# Editing a minibinder against a putative gamma-glutamylcyclotransferase

The target is a putative gamma-glutamylcyclotransferase from Subdoligranulum sp. APC924/74.

Target sequence: MNNRPVFVYGTLMTGQCADNRLEGAVFAGPARLDGYALYDLGRYPGIVAQPGGTVWGELWYTDDQTVEQMDLYEEEGSLYRRSPVRVLCGGTLREAEAYVYLHEVQGEPWTERWHAR

Starting binder: MNPATKLKKMIAFFLMIADEAMKSPDAILRKHARELKAVLEKYGKVVKENPGLSDEENEKIMKKVQKAMRKVREREWKLQ

Computed backbone of the complex, before any changes:
């Protein structure tokens, strides 16, 4: 049952190299997450809470098994924290979960990522 | 989820990722995928032959598996 909404912003997005890991999930659409900023961490992307920030990505409805697999892939609890967020999708604010980077970031946020309007 | 169960599921899922990444047109990603698969097969055997591993031992193995997986994930990110 696809009752787990997740906001994705990296390799799991449509057309990225890892998007098949959401196979069987239901694509809800492009989405915007406010209050976070996206960083290119050199090795992989990450978002951190940042007032006034915006991250563009996608909203997907998936299931418990896929979230479990994403937790393993994202090293949940060590590298990222699966966190409740609210995203704008199709003009409606939706409850979701996103993987928020657990460590300090440096440099400038990467704000030009995936402007799919 | 306890460490032994987590490691077993991690190995199964990452094998699927490695097999997929070995189909990539990118030679570096294929190399990392082969290395990941070798690590997963090694520790898959260890886990099967030693069902009584402690939480600490399973966590040490998970760190080695994760290290190999990171190389695949990092290359995938660069290819975007």
């Amino acid at each position: 049952m696809n009752n787990r909404p997740v906001f994705v912003y990296g390799t799991l997005m449509t057309g990225q190299c890892a998007d098949n890991r959401l196979e069987g999930a239901v694509f809800a659409g492009p989405a915007r997450l406010d209050g976070y900023a996206l960083y290119d961490l050199g090795r992989y992307p990450g978002i951190v809470a940042q007032p006034g920030g915006t991250v563009w990505g996608e909203l997907w409805y998936t299931d418990d098994q896929t979230v479990e697999q994403m937790d393993l892939y994202e090293e949940e609890g060590s590298l990222y924290r699966r966190s409740p967020v609210r995203v704008l999708c199709g003009g409606t604010l939706r409850e979701a979960e996103a993987y928020v980077y657990l460590h300090e970031v440096q440099g400038e946020p990467w704000t030009e990522r995936w402007h799919a309007r | 989820m306890n460490p032994a169960t987590k490691l077993k599921k991690m190995i199964a899922f990452f094998l699927m990722i490695a097999d997929e990444a070995m189909k990539s047109p990118d030679a570096i990603l294929r190399k990392h995928a082969r290395e990941l698969k070798a690590v997963l097969e090694k520790y898959g055997k260890v886990v099967k032959e030693n069902p009584g591993l402690s939480d600490e031992e399973n966590e040490k193995i998970m760190k080695k598996v994760q290290k190999a997986m990171r190389k695949v994930r990092e290359r995938e990110w660069k290819l975007q």

All structures and binding outcomes here are a computer model's estimates, not measurements.

1. What does Phe14→Leu do in the binder's first helix? The design is predicted to bind worse than the start, which remains the running best. Phe14 rests against target Leu72, and with leucine the binder cannot be placed reliably. Both side chains are hydrophobic, so the ring's size or shape may matter.

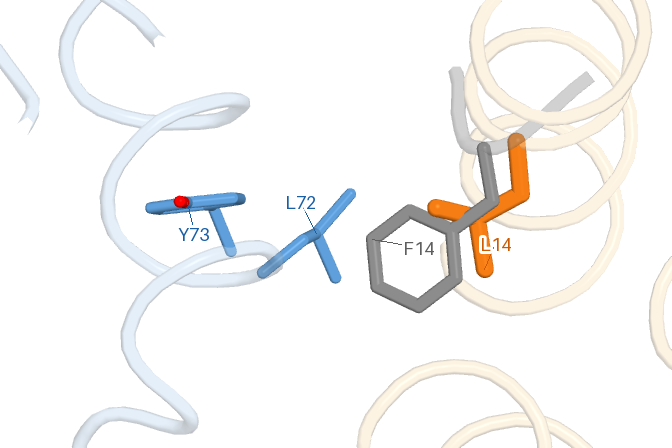
Phe14→Leu beside target Leu72 and Tyr73, with the old side chain gray, the new one orange and target residues blue. Here and below, any dashes link polar atoms that lie close in one sampled model; some don't hold up in repeat predictions, and the text doesn't count them.

2. How does Glu74→Asp fare in the binder's third helix? Predicted affinity is about the same, and the edit is not kept. Glu74 forms a salt bridge with target Arg43. Aspartate retains the negative charge on a shorter arm, but this design's position on the target is uncertain, so the bridge may or may not survive.

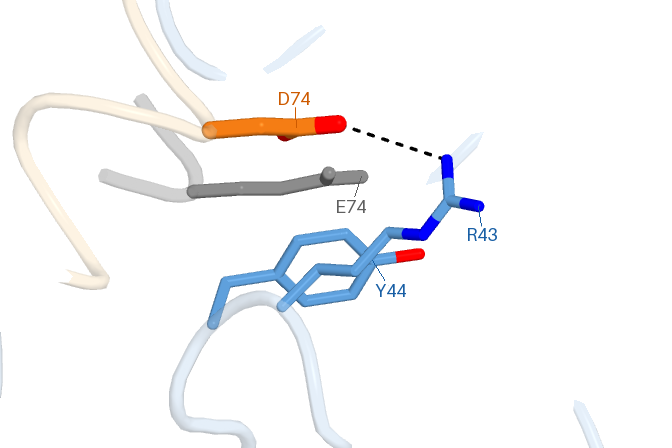
Glu74→Asp with target Arg43 and Tyr44.

3. What follows from Phe13→Val/Glu74→Tyr? Computed binding goes down, and both edits are dropped. Valine removes the ring that meets target Gln69, while tyrosine removes the charge paired with target Arg43. No dependable arrangement of the complex emerges, and either edit could be responsible.

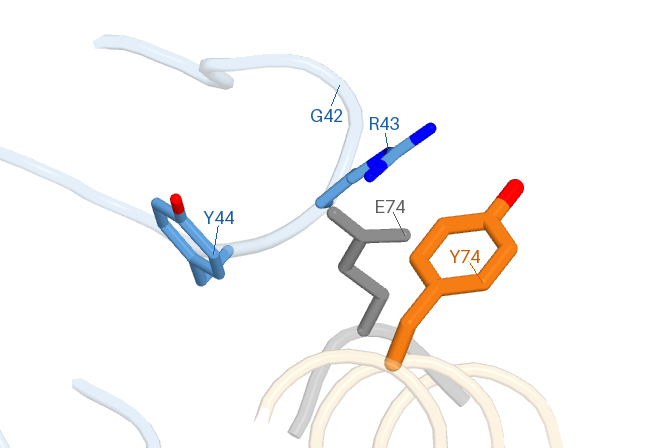
Glu74→Tyr with target Gly42, Arg43 and Tyr44.

4. What about Phe13→Trp/Glu20→Trp, both in the first helix? This design is predicted to bind more weakly, so the start stays the running best. Binder Glu20 hydrogen-bonds to target Asn20 and pairs with target Arg21, a salt bridge tryptophan cannot make. The larger ring at 13 might also fit poorly by target Gln69, but the binder's placement is too uncertain to tell.

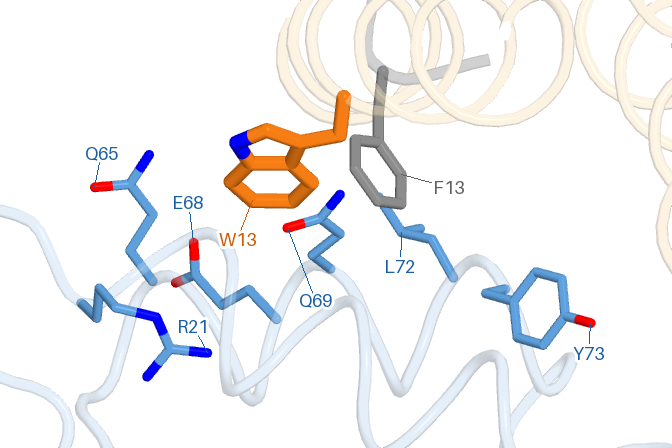
Phe13→Trp with target residues including Gln69, Leu72 and Tyr73.

5. What happens with Trp77→Tyr/Gln80→Ser, near the binder's C-terminus? Predicted affinity is higher, and this becomes the running best. Tyr77 keeps tryptophan's contacts with target Thr11, Arg43, Tyr44 and Pro45, adds the target's Gly42 and Trp114, and hydrogen-bonds to its Asp40. Gln80 lies against target Gln16, whereas serine only grazes that area. A slimmer ring with a polar tip may suit the site, though this pair does not separate the two edits.

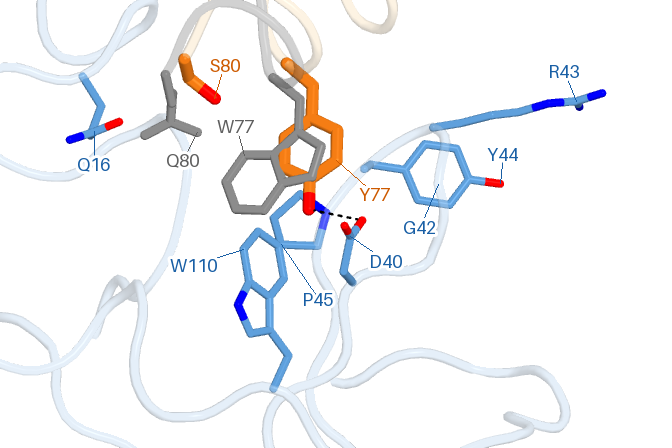
Trp77→Tyr/Gln80→Ser with target residues including Gln16, Asp40, Arg43, Tyr44 and Pro45.

6. How does Tyr77→Val compare? Computed binding hardly changes, and tyrosine stays. The short valine loses the hydrogen bond to target Asp40 and merely brushes the target. Elsewhere, binder Phe13 gains contact with target Leu72 and binder Arg73 pairs with target Glu74, while the binder's Ile17 and Gln66 lose contacts. These shifts may compensate, so a ring at 77 does not appear indispensable.

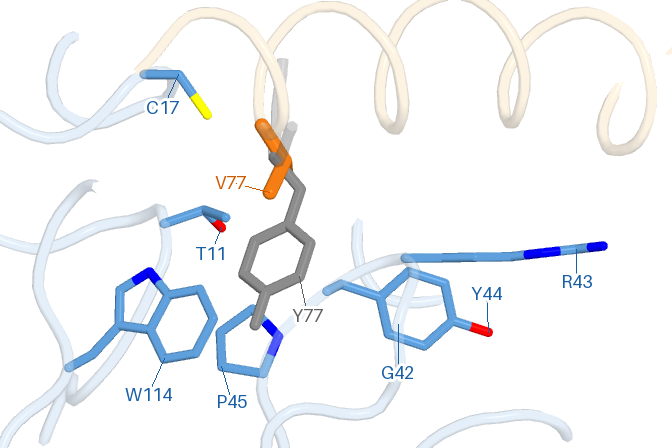
Tyr77→Val with target residues including Thr11, Arg43 and Tyr44.

7. And Tyr77→Lys? The design is predicted to bind far worse and is set aside. Tyrosine's fit along target Gly42 to Pro45 gives way to a complex with no trustworthy geometry. Since valine is tolerated, losing the ring seems an insufficient explanation. A positive charge may be unwelcome in this partly hydrophobic site beside target Arg43, even with target Asp40 nearby.

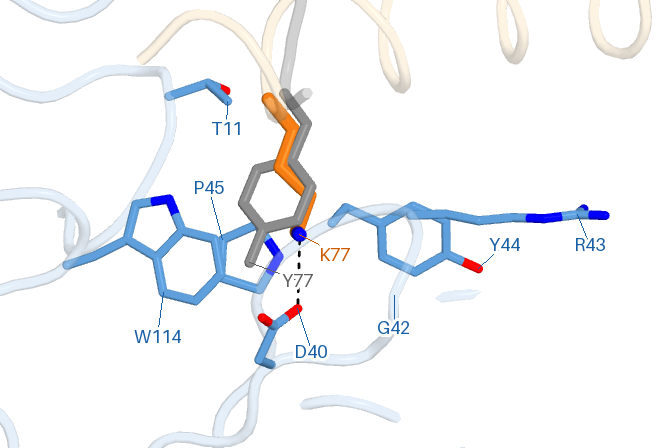
Tyr77→Lys with target residues including Asp40, Arg43, Tyr44 and Pro45.

8. What does Glu74→Val/Ser80→Ala do? Predicted affinity is lower, and neither edit is retained. Valine still touches target Arg43, as glutamate does in the running best, but offers no complementary charge. The binder's last residue shifts its faint contacts from target Gln16, Cys17 and Trp114 to target Ala116 and Arg117. The lost charge is a plausible cause, but it is not tested alone.

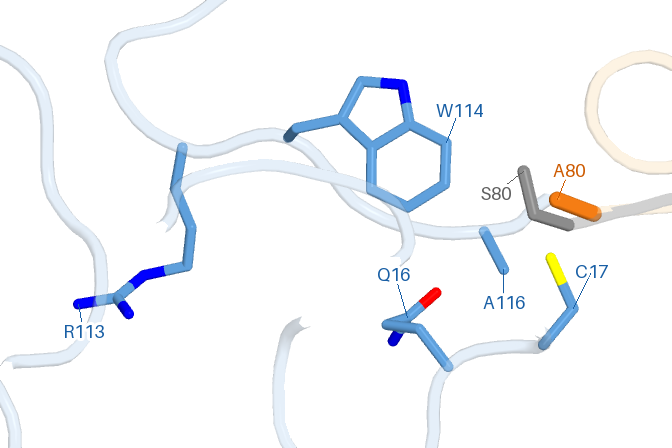
Ser80→Ala with target residues including Gln16, Cys17, Trp114 and Ala116.

9. How does the first helix take Lys9→Phe? Computed binding goes down, so lysine stays. Lys9 forms a salt bridge with target Glu68. Phenylalanine spreads across target Gln65, Glu68, Gln69 and Leu72 but cannot pair with the acid. On this largely polar patch, matching charge seems worth more than covering extra surface.

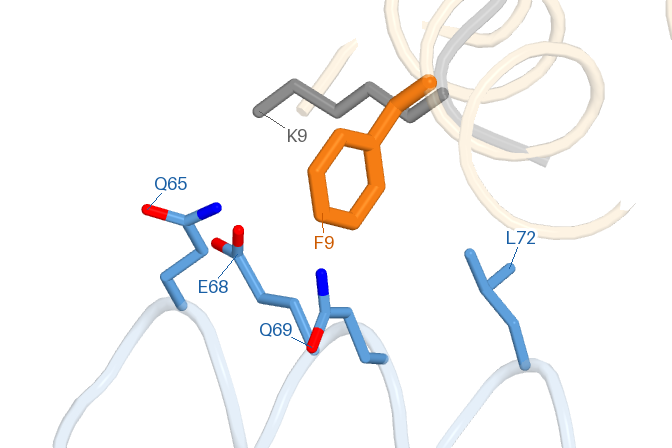
Lys9→Phe with target Gln65, Glu68, Gln69 and Leu72.

10. What about Lys6→Phe, one turn earlier? Predicted affinity is much lower, and the edit is discarded. Lys6 leans on target Leu72, presumably through the hydrocarbon part of its side chain. With phenylalanine the binder finds no convincing position. A flexible chain with a soluble tip may fit here better than a rigid ring.

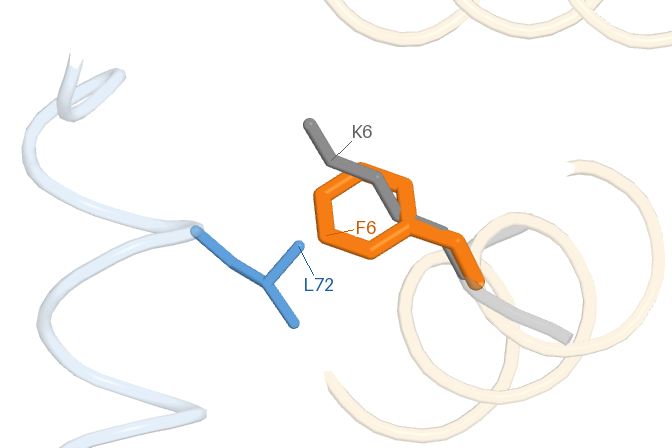
Lys6→Phe with target Leu72.

11. What comes of Met62→Ile/Glu76→Leu in the third helix? The design is predicted to bind far more tightly and takes over as the running best. Neither side chain at 62 makes lasting contact with the target. Glu76 touches target Cys17, pairs with target Arg21 and hydrogen-bonds to target Tyr73, whereas leucine only skims Tyr73. The binder's Ile17, Gln66 and Tyr77 also lose contacts, so the contacts do not explain the gain. Removing a partly buried charge could help, as could a change within the binder at 62.

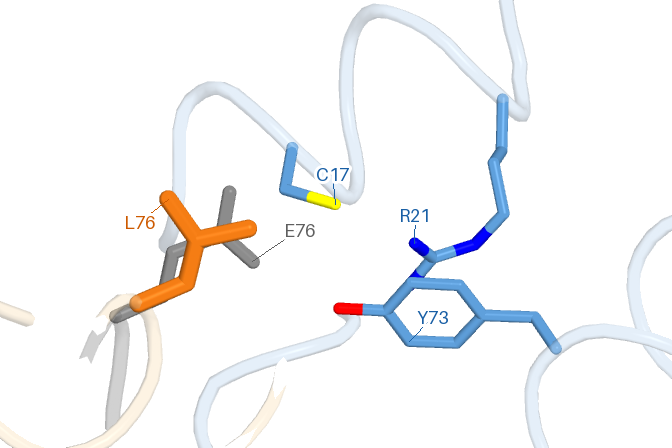
Glu76→Leu with target Cys17, Arg21 and Tyr73.

12. How does Phe13→Leu fare? Computed binding goes down sharply, and phenylalanine stays. Leucine keeps the contact with target Gln69 and adds target Leu72, so no missing partner accounts for the drop. The flat ring may fill the space better or help support the binder's own helices.

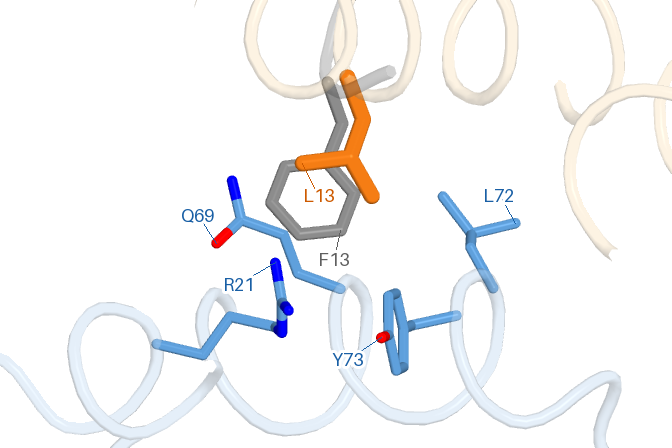
Phe13→Leu with target Arg21, Gln69, Leu72 and Tyr73.

13. What happens with Phe13→Leu/Val46→Ile? This design is predicted to bind much more weakly than the running best and is not kept. Leu13 again meets target Gln69 and Leu72, while position 46, in the second helix, stays clear of the target. Binder Glu20 regains its hydrogen bond to target Asn20 and its salt bridge with target Arg21, which evidently do not offset the missing ring.

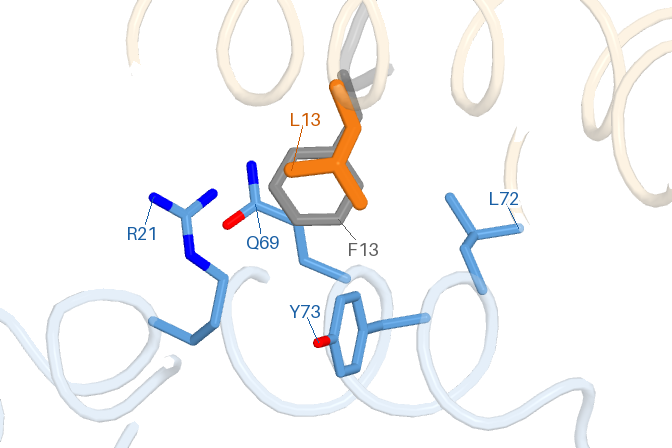
Phe13→Leu, from the design with Val46→Ile, beside target Arg21, Gln69, Leu72 and Tyr73.

14. And with Asn2→Ser/Phe13→Leu? Predicted affinity is far lower, and both edits are dropped. Position 2, in the binder's opening loop, has no persistent target partner before or after. Leu13 makes the same contacts as before, and binder Glu20 hydrogen-bonds to target Asn20. Because Phe13→Leu alone gives a similar loss, it is the likely cause.

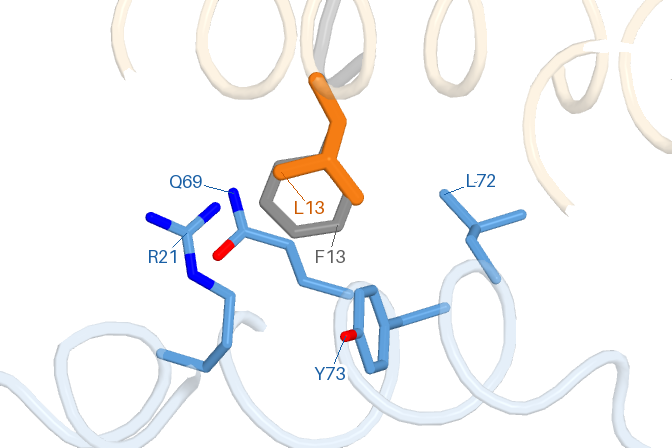
Phe13→Leu, from the design with Asn2→Ser, beside target Arg21, Gln69, Leu72 and Tyr73.

15. What does Phe13→Leu/Arg73→His do? The design is predicted to bind far worse, leaving the running best unchanged. Binder Arg73 lies against target Tyr73, hydrogen-bonds to its backbone and forms a salt bridge with target Glu75. Histidine, shorter and mostly uncharged, is unlikely to do all this, and the modelled complex becomes unreliable. Leu13 is already costly, however, so histidine's own effect is unknown.

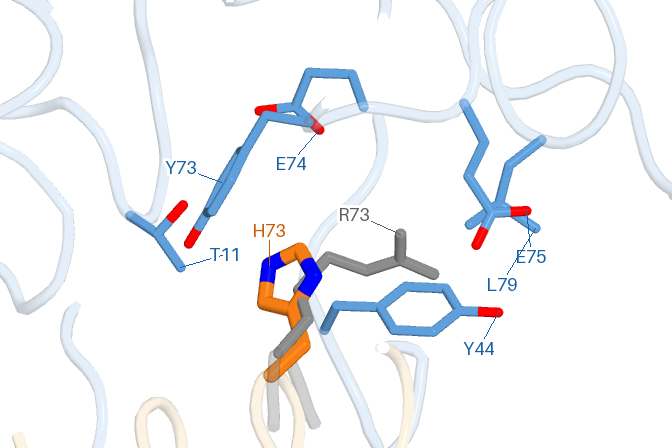
Arg73→His with target residues including Tyr73, Glu74 and Glu75.

16. How does Asp19→Glu/Val46→Ile compare? Computed binding stays about level, and the edits are not carried forward. Neither binder position engages the target consistently, before or after. Both edits add one carbon and preserve the side chain's character, so little change is unsurprising.

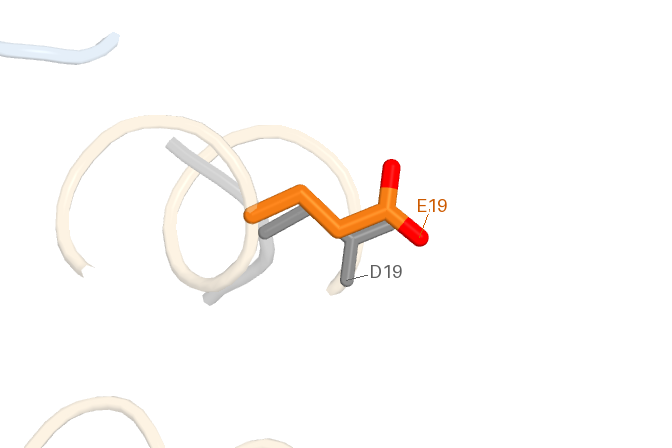
Asp19→Glu, with no target residue close enough to be drawn.

17. What follows from Gln66→Met in the third helix? The design is predicted to bind better and becomes the running best. Both side chains rest against target Glu75, so no new partner explains the gain. Methionine has similar reach without the polar amide, and may sit more comfortably along the hydrocarbon part of that glutamate.

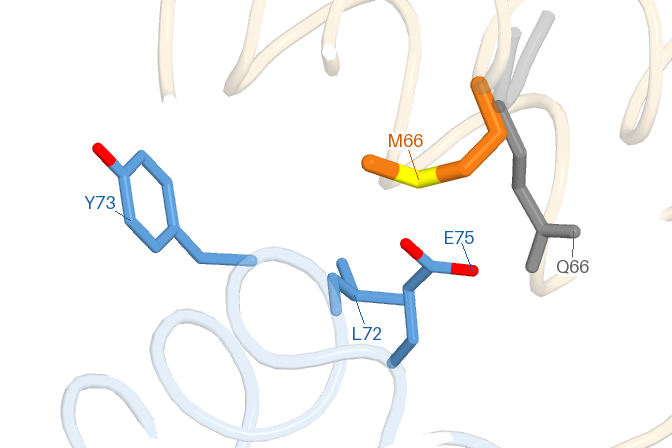
Gln66→Met with target Leu72, Tyr73 and Glu75.

18. What about Phe14→Met/Glu74→Thr? Computed binding goes down steeply, and neither edit is kept. Phe14 contacts target Leu72 and Tyr73, but methionine holds on to neither, although binder Phe13 now reaches Tyr73. Threonine still touches target Arg43 but loses the salt bridge. Either loss could matter, and the first echoes the result with leucine at 14.

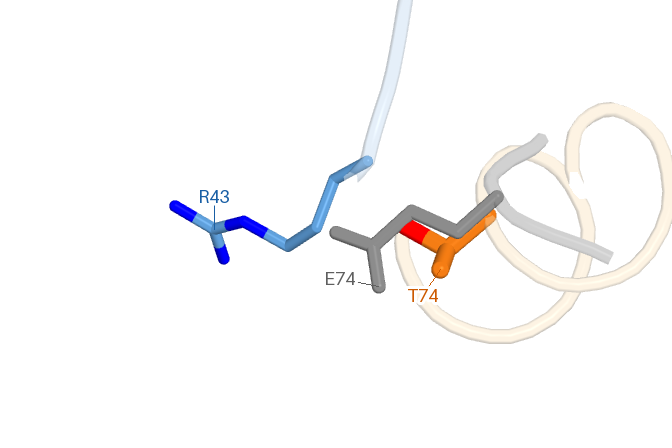
Glu74→Thr with target Arg43.

19. What does Tyr77→Trp do in this setting? Predicted affinity is much lower, so tyrosine stays. Tryptophan also hydrogen-bonds to target Asp40 and contacts target Arg43, Tyr44 and Pro45. It gives up the target's Gly42 and adds its Thr11 and Trp110, while binder Leu76 gains target Cys17. These contacts do not explain the drop, though the bulkier ring may sit less well. The result suggests that tyrosine contributes to the gain in design 5.

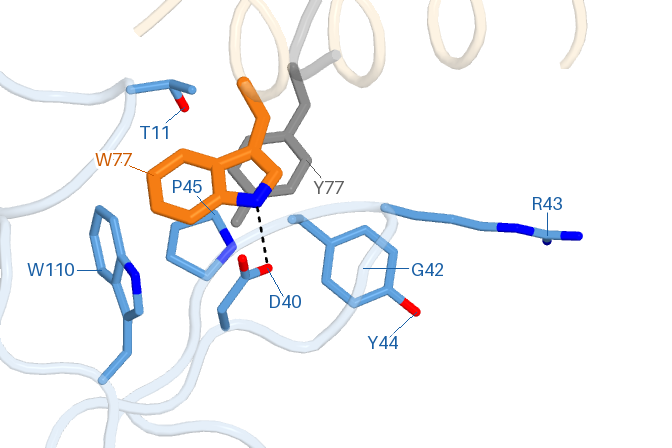
Tyr77→Trp with target residues including Asp40, Arg43, Tyr44, Pro45 and Trp110.

The best design overall is design 17, carrying Met62→Ile/Gln66→Met/Glu76→Leu/Trp77→Tyr/Gln80→Ser. It is predicted to bind far more tightly than the start, and its interface is modelled with confidence.

Final binder: MNPATKLKKMIAFFLMIADEAMKSPDAILRKHARELKAVLEKYGKVVKENPGLSDEENEKIIKKVMKAMRKVRERLYKLS

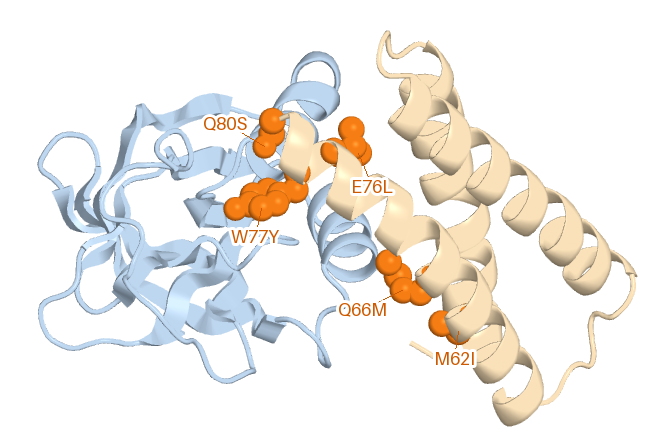
The whole final complex, with the target pale blue, the binder pale orange and the side chains that differ from the start shown as orange spheres.

The predictions favor a binder whose first and third helices surround target Leu72 and Tyr73 with hydrophobic side chains. On the binder, Phe13 and Phe14 appear to need their rings, supported by Met10, Ile17 and Met69. Lysine is preferred to phenylalanine at 6, against target Leu72, and at 9, where it pairs with target Glu68.

Along the binder's third helix, the favored design places Met66, Arg70 and Arg73 at target Glu75, and an acid at 74 opposite target Arg43, though these charges are not shown individually to be essential. Leu76, which contacts target Leu12 in the final complex, is favored together with Ile62. At 77, tyrosine fits the target's stretch from Asp40 to Pro45, and valine is tolerated.

The predictions argue against lysine or tryptophan at binder position 77, smaller side chains at 13 and 14, and phenylalanine at 6 or 9. Touching more of this target is no guarantee of higher predicted affinity, and shape and charge appear to matter more.